User: What surface of the target does this antibody Fv cover? The target is a bacterial CENP-V/GFA domain-containing protein.

Target sequence: MPNTYSGGCQCGNVRYEATLELDGVIACNCSRCGRLGSLLAFAPAGSFKLLKGDDAQTDYTFNKHIIHHLFCKTCGIESFARGKSPDGQEMVAINVRCLDGVDPDALSVKRVDGKSY

Starting design: VH: EVQLVESGGDLVKPGGSLKLSCAASGFESDDSQESWVRQTPDKRLEWVATIITIWGLEYYPDTVKGRFTISRDNAKNTLYLQMSSLKSEDTAMYYCTRTHLEDPEKDDLKFYWGQGTSVTVSS VL: NIMMTQSPSSLAVSAGEKVTMNCKSSQSLLDTETKKNFLAWYQQKPGQSPKLLIYWASTRQSGVPDRFTGSGSGTDFTLTISSVQTEDLAVYYCHQMKGPGRTTFGGGTKLEIK

Modelled complex:
């Protein structure tokens, strides 16, 4: 059963709501995720609603898959990213460390090898 | 030539375990969504597991969560389904499937199915 | 969990007739971001694995004859065969793919040719 969470960057300039399940959280070791320490939960884009920060983010892309790493221009936090799944769905990757009221240490986390991509 | 070939189906007793394999050939990309779908004797189709390997995402319905594990060996291009605590209702023909965008800019979506491997759970 | 209901469960027609079969979902399959309905139709002939006919509700897979048409949006979908051929004897399934990695199938419609 998914729940609706609020989240965003550190300074408050980026805020959103996301409906997602936290039983599939991953930690990726790719060059960016490894440096950020991100813990990611994936959801369809239709389950995500950006409330604040349309023009407050920088869009950074690198690699074979078009993943849009969106980070706050002011505080630098990447609280979510956008991409497309192999079955053609627009997806968001939520940095669960940025969700209000969620204890990252209470989550079950799967380590994945993203260095090959 | 694109092919998916399942193997490992067998007759097992309730409570037993079984590991199914799906060998893939002819695919150029590892950016895909791979699933196991079973067809029960009454001809109903039931999804049982999905993996999106590049993101490490695994999905299961409640009916098999905790009993089945999907995994992939990228070097062998082989998909697996590890089944444990098998029940009579797990009796089915098990298919592996693969979905990917052939051309993401054209939204050209491709679906592939294997021919299936038969699992019977019976005393 | 999205439930899929197909109707009728079976039908029999003569070659050349038009057939229509229906699929309903318990939740909308329309994705507001892509504007696509995440619904596919499969054909399973006797002794064969399922084969894709239609994806995104109305997009015909390459090599599928023009007589197969998918339509509908949201929760109500239709597969139409404009002039049934003898080789169309099969069970037809609808398949929802809304949401990451999770899918469900309809119970199928068996088409018989007199």
């Amino acid at each position: 059963m998914p729940n609706t969470y609020s989240g965003g960057c550190q300074c408050g300039n980026v805020r959103y709501e996301a409906t997602l399940e936290l039983d599939g959280v991953i930690a990726c070791n790719c060059s960016r995720c490894g440096r950020l320490g991100s813990l990611l939960a994936f959801a369809p884009a239709g389950s995500f609603k950006l409330l604040k920060g349309d023009d407050a983010q920088t869009d950074y892309t690198f690699n074979k898959h078009i993943i849009h790493h969106l980070f706050c221009k002011t505080c630098g936090i990447e609280s979510f990213a956008r991409g497309k799944s192999p079955d053609g769905q627009e997806m968001v990757a939520i940095n669960v460390r940025c969700l209000d009221g969620v204890d990252p240490d209470a989550l079950s986390v799967k380590r994945v090898d993203g260095k090959s991509y | 030539e694109v092919q998916l070939v399942e193997s490992g189906g067998d007759l097992v007793k309730p409570g037993g375990s079984l590991k199914l394999s799906c060998a893939a050939s002819g695919f150029e990309s590892d950016d895909s969504q791979e699933s196991w779908v079973r067809q029960t004797p009454d001809k109903r189709l039931e999804w049982v597991a999905t993996i999106i390997t590049i993101w490490g995402l695994e999905y299961y319905p409640d009916t098999v969560k905790g009993r089945f594990t999907i995994s992939r060996d990228n070097a062998k291009n082989t998909l697996y389904l590890q089944m444990s605590s098998l029940k009579s209702e797990d009796t089915a023909m098990y298919y592996c499937t693969r979905t990917h965008l052939e051309d993401p800019e054209k939204d050209d979506l491709k679906f592939y199915w294997g021919q299936g491997t038969s699992v019977t759970v019976s005393s | 969990n999205i439930m899929m209901t197909q109707s009728p469960s079976s039908l029999a027609v003569s070659a050349g007739e038009k057939v229509t079969m229906n699929c309903k979902s318990s939740q909308s399959l329309l994705d507001t971001e892509t504007k696509k309905n995440f619904l596919a139709w499969y054909q399973q002939k006797p002794g064969q694995s399922p084969k894709l006919l239609i994806y995104w509700a109305s997009t015909r897979q390459s090599g599928v004859p023009d007589r197969f048409t998918g339509s509908g949006s949201g929760t109500d979908f239709t597969l139409t065969i404009s002039s049934v051929q003898t080789e169309d004897l099969a069970v037809y399934y609808c398949h929802q793919m809304k949401g990451p990695g999770r899918t469900t199938f309809g119970g199928g419609t068996k088409l018989e040719i007199k």

Expert: It covers several strands and their adjoining loops, centred on target Lys84 to Met91 and extending to Phe42, Lys110 and Tyr117. Numbering is sequential along each chain; binder residues are marked VH or VL. All structures and outcomes here are computed, and only experiments could confirm them.

User: The first round changes VH Ser32 to Met, VH Thr53 to Val and VL Arg102 to Val. What happens?

Expert: The score is about level, so the start remains the running best. The pose shifts, and the two VH positions lose faint contacts with target Pro86 and Tyr117. VL position 102 has no steady contact either way.

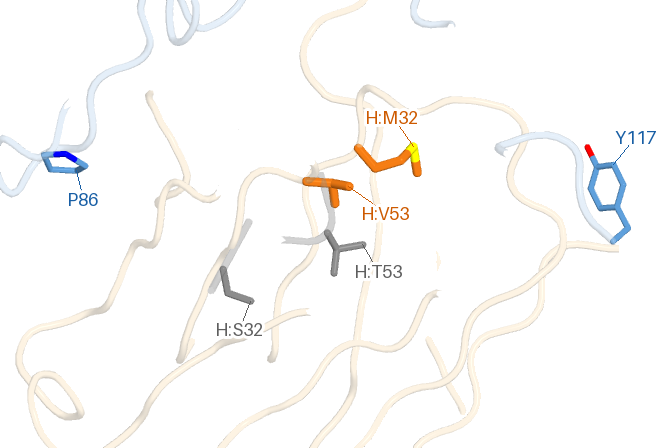
VH Thr53 to Val and Ser32 to Met near target Pro86 and Tyr117, with old side chains gray, new ones orange and target residues blue. In every panel, a dashed line is a polar contact in that particular model; the text counts only contacts that most of the models share.

User: What about VH Asp30 to Asn, Trp55 to Val and Leu109 to Arg?

Expert: That is far inferior by the score, with no reliable pose. In the running best, VH Asp30 lies against target Tyr117, VH Leu109 against Asp87, and VH Trp55 across Phe42, Lys84, Ser85 and Met91. Losing that broad ring may matter, but the substitutions cannot be separated.

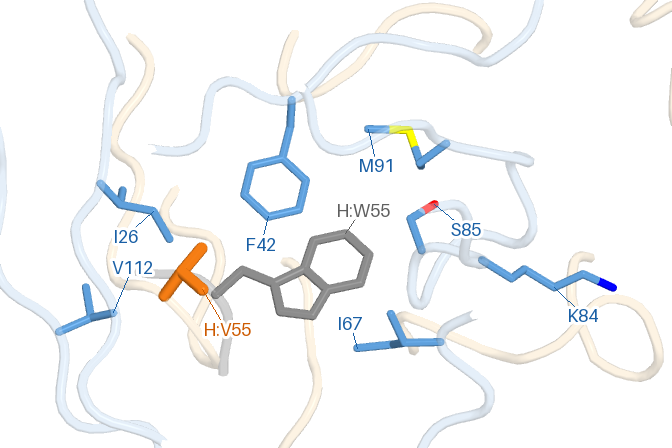
VH Trp55 to Val, overlaid on the earlier pose near target Phe42, Lys84 and Met91.

User: And VH Leu101 to Asp, with VL Pro100 to Met and Arg102 to Asp?

Expert: By the score this is far inferior, and its placement is uncertain. VH Leu101 normally packs against target Lys84 and Gly88, while VL Pro100 meets Pro44 and Met91. A charge replacing leucine, or a flexible residue replacing proline, could disturb that fit.

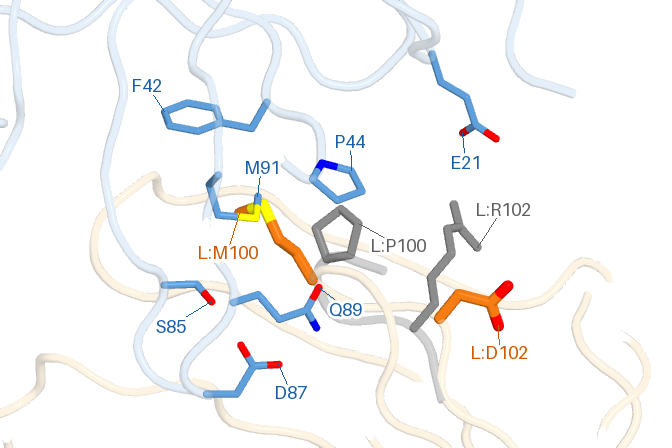
VL Pro100 to Met and Arg102 to Asp, overlaid on the earlier pose near target Pro44, Gln89 and Met91.

User: How do VH Asp30 to Glu, Thr53 to Lys and Leu57 to Met fare?

Expert: They roughly tie with the running best and are dropped. VH Met57 keeps leucine's hydrophobic contact with target Phe42. VH Glu30 leaves Tyr117 and grazes Lys64, while VH Lys53 finds no steady partner.

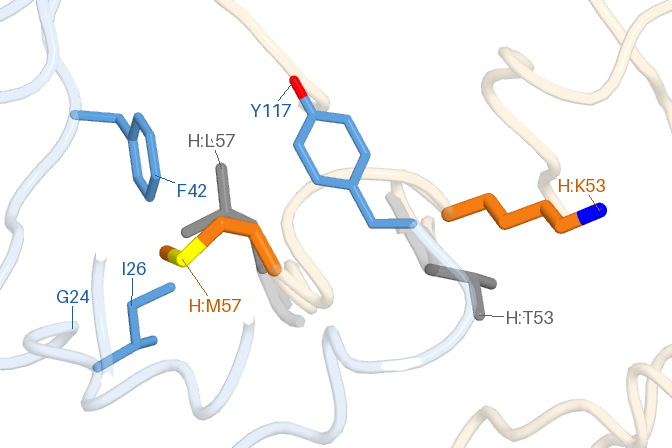
VH Leu57 to Met and Thr53 to Lys near target Phe42 and Tyr117.

User: Next come VH Trp55 to Gln, VH Leu57 to Val and VL Arg102 to Tyr.

Expert: The result is far inferior by the score, and no dependable pose emerges. Both original VH residues rest on target Phe42, so shrinking them together, and making one polar, plausibly leaves that hydrophobic patch poorly covered.

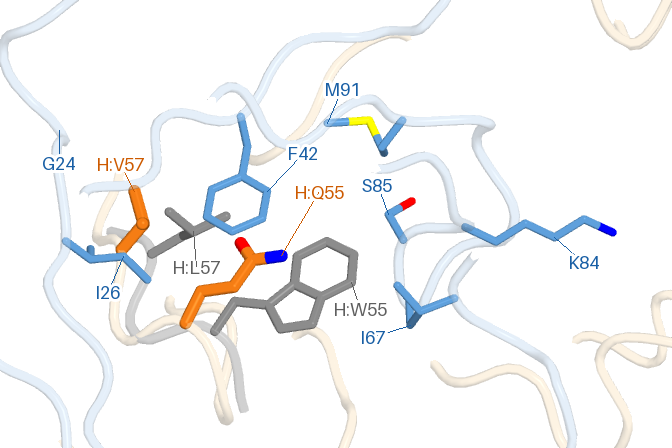
VH Trp55 to Gln and Leu57 to Val near target Ile26, Phe42 and Met91.

User: What does VH Trp55 to Tyr do alone?

Expert: It scores about the same, so tryptophan stays. Tyrosine keeps target Phe42 and trades Lys84, Ser85 and Met91 for Ile26, Cys28 and Ile67. Another aromatic ring can apparently serve here.

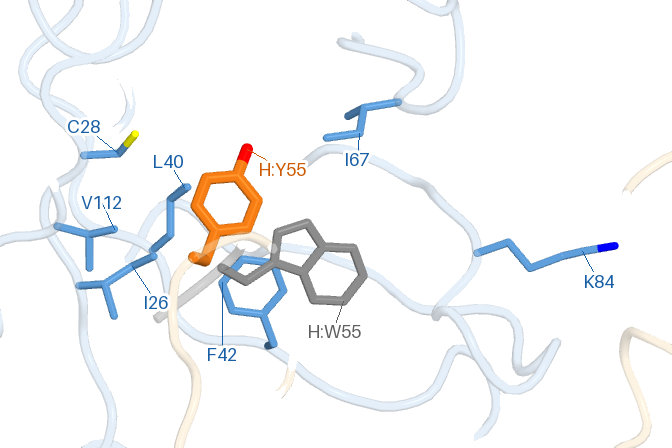
VH Trp55 to Tyr near target Ile26, Cys28, Phe42 and Ile67.

User: Suppose VH Gly56 goes to Val, VH Leu101 to Thr and VL Glu33 to Tyr.

Expert: This is superior by the score and becomes the running best. VH Val56 exchanges a backbone hydrogen bond to target Lys110 for packing on Val112 and Tyr117. VH Thr101 loses leucine's packing but keeps the backbone bond to Pro86 and adds another. VL Tyr33 still covers Ala45 and Glu90, removes a negative charge beside the latter, and hydrogen-bonds to Arg82. VH Asp30 also gains a salt bridge with Lys64. Any of these could contribute.

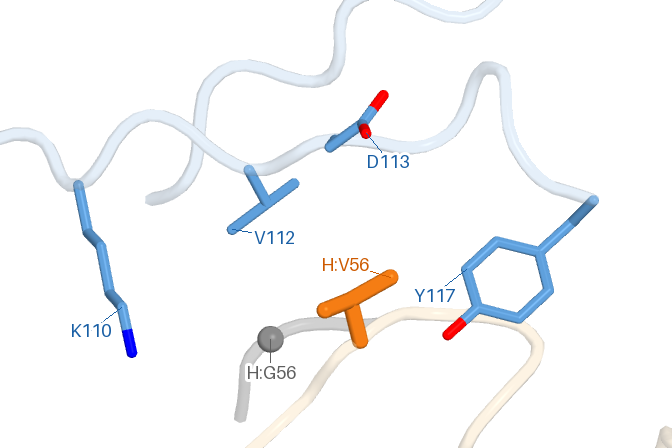
VH Gly56 to Val near target Lys110, Val112 and Tyr117.

User: From there, what about VH Thr53 to Tyr, VH Trp55 to Ile and VL Pro100 to Phe?

Expert: The score rates it inferior. VH Tyr53 only brushes target Tyr117, where threonine now packs. VH Ile55 retains Phe42, Ile67 and Met91 but loses Gly83, and VL Phe100 swaps Pro44 for Phe42. A new salt bridge from VL Arg102 to Asp23 seemingly fails to offset losses that include the Lys64 bridge.

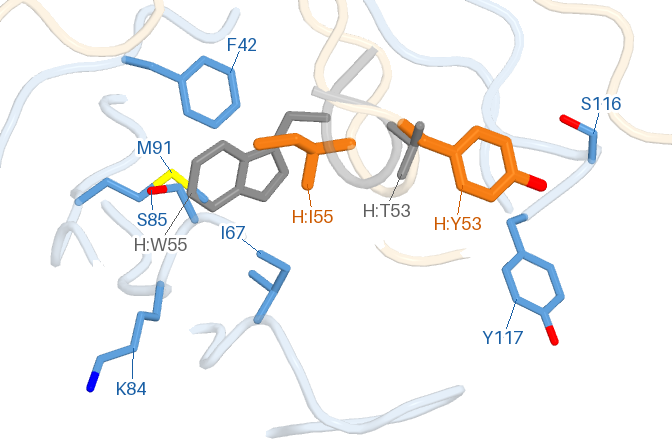
VH Trp55 to Ile and Thr53 to Tyr near target Phe42, Ile67, Met91 and Tyr117.

User: And VL Asp31 to Leu, Phe38 to Leu and Lys98 to Tyr?

Expert: That combination is far inferior by the score and cannot be placed with confidence. VL Phe38 had lain over target Gly88 and Gln89, while the other two made only glancing contacts. A flat ring suits the exposed backbone at a glycine, so its loss is a plausible cause.

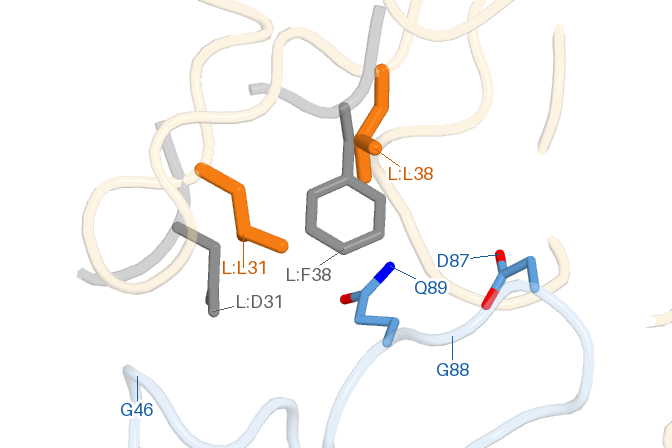
VL Phe38 to Leu and Asp31 to Leu near target Gly46, Gly88 and Gln89.

User: What follows from VH Gln33 to Phe, His100 to Glu and Thr101 back to Leu?

Expert: A design superior by the score, with all three carried forward. VH Phe33 gives up a hydrogen bond to target Asp87 but still packs on it and on Pro86; aromatic rings often pair well with proline. VH Leu101 packs on Lys84 and Pro86, and VH Pro104 gains a backbone bond to Lys84. VH position 100 stays marginal. Individual credit is unclear.

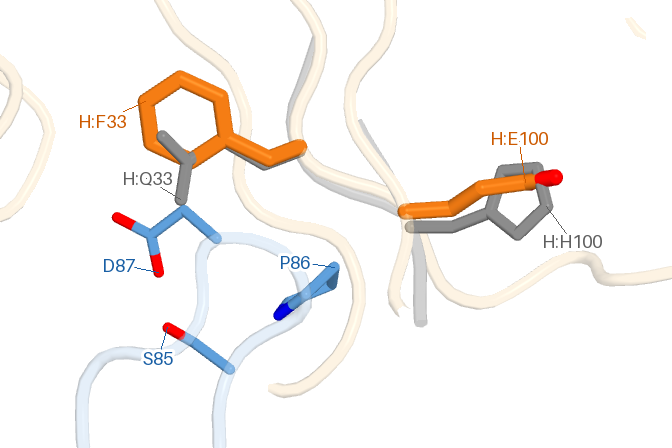
VH Gln33 to Phe and His100 to Glu near target Pro86 and Asp87.

User: What if VH Phe33 then goes to Tyr?

Expert: The score hardly moves, and phenylalanine stays. Both rings cover target Pro86 and Asp87. The hydroxyl adds no bond, and VH Pro104 loses its bond to Lys84.

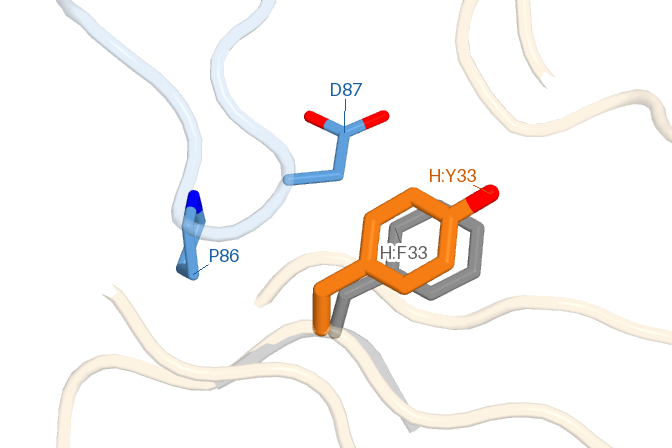
VH Phe33 to Tyr beside target Pro86 and Asp87.

User: And VH Asp31 to Tyr?

Expert: By the score it is superior, giving a new running best. Aspartate packed on target Ile66 and Pro86; tyrosine keeps both, adds Lys84 and Ser85, and hydrogen-bonds to the Lys84 backbone. VH Ile52, Ile54 and Asn74 also gain contacts with Pro86, Tyr117 and Ser116, respectively. This lone substitution earns the credit, probably by filling a partly hydrophobic site.

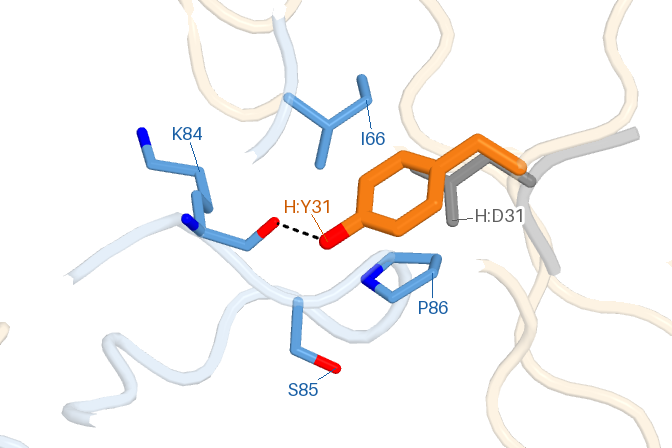
VH Asp31 to Tyr among target Ile66, Lys84, Ser85 and Pro86.

User: How about VH Trp55 to Gly, with VL Gln61 to Asp and Thr103 to Tyr?

Expert: The variant is inferior by the score. Tryptophan's packing on target Phe42, Ile67, Arg82 and Gly83 gives way to a faint touch on Asp113, and VH Thr53 and Val56 release Tyr117. The VL positions make little or no contact, so the missing ring is the likeliest cause.

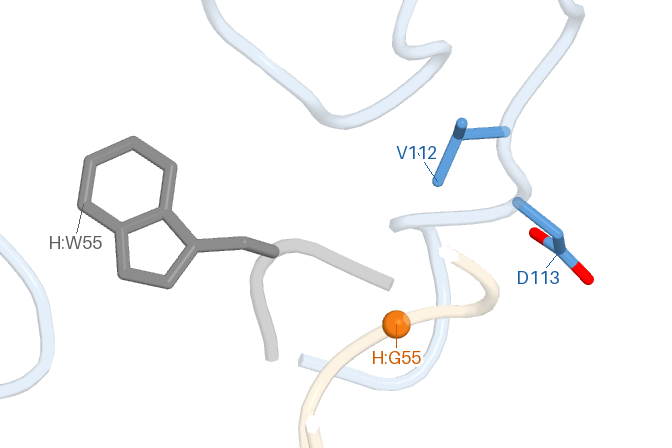
VH Trp55 to Gly near target Val112 and Asp113, with the old binder overlaid on the new pose.

User: What about VH Ile51 to Asp, VH Glu58 to Asp and VL Tyr33 to Arg?

Expert: The score puts it far inferior. The shorter VH Asp58 loses the salt bridge to target Lys110, and VH Asp51 loses a light contact with Tyr117. VL Arg33 pairs with Glu90 but sits near Arg82, where like charges probably repel.

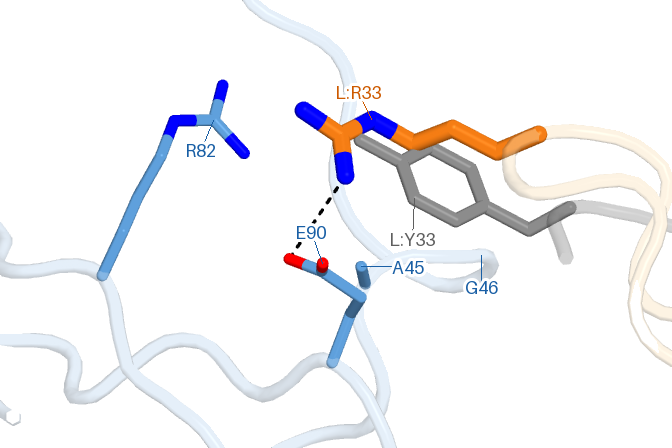
VL Tyr33 to Arg near target Ala45, Arg82 and Glu90.

User: Which design is best overall?

Expert: The one from round twelve: VH: EVQLVESGGDLVKPGGSLKLSCAASGFESDYSFESWVRQTPDKRLEWVATIITIWVLEYYPDTVKGRFTISRDNAKNTLYLQMSSLKSEDTAMYYCTRTELEDPEKDDLKFYWGQGTSVTVSS VL: NIMMTQSPSSLAVSAGEKVTMNCKSSQSLLDTYTKKNFLAWYQQKPGQSPKLLIYWASTRQSGVPDRFTGSGSGTDFTLTISSVQTEDLAVYYCHQMKGPGRTTFGGGTKLEIK

It carries VH Asp31 to Tyr, Gln33 to Phe, Gly56 to Val and His100 to Glu, plus VL Glu33 to Tyr. It is far superior to the start by the score, and its predicted interface is moderately confident.

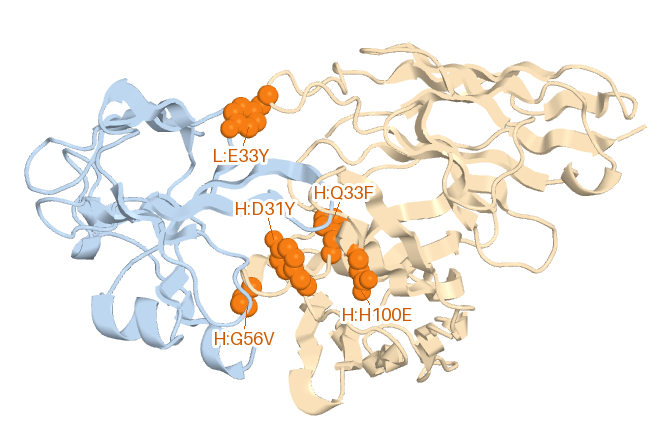
The final complex, with the target pale blue, the binder pale orange and side chains differing from the start as orange spheres.

User: So what does this target want from a binder?

Expert: The predictions favor aromatic cover around target Lys84 to Gln89: most clearly tyrosine at VH 31, along with rings at VH 33 and VL 38, supported by VH Leu101. The Phe42 patch suits Trp or Tyr at VH 55 and Leu or Met at VH 57. The best design also places VH Val56 on Val112 and Tyr117, VL Pro100 on Pro44 and Met91, and VL Tyr33 on Ala45 and Glu90. Its acidic VH residues 30, 58 and 107 pair with Lys64, Lys110 and Lys84, respectively.

The predictions argue against small or nonaromatic residues at VH 55, shortening VH Glu58, removing the VL Phe38 ring, or putting positive charge beside target Arg82, although each warning comes from combined substitutions.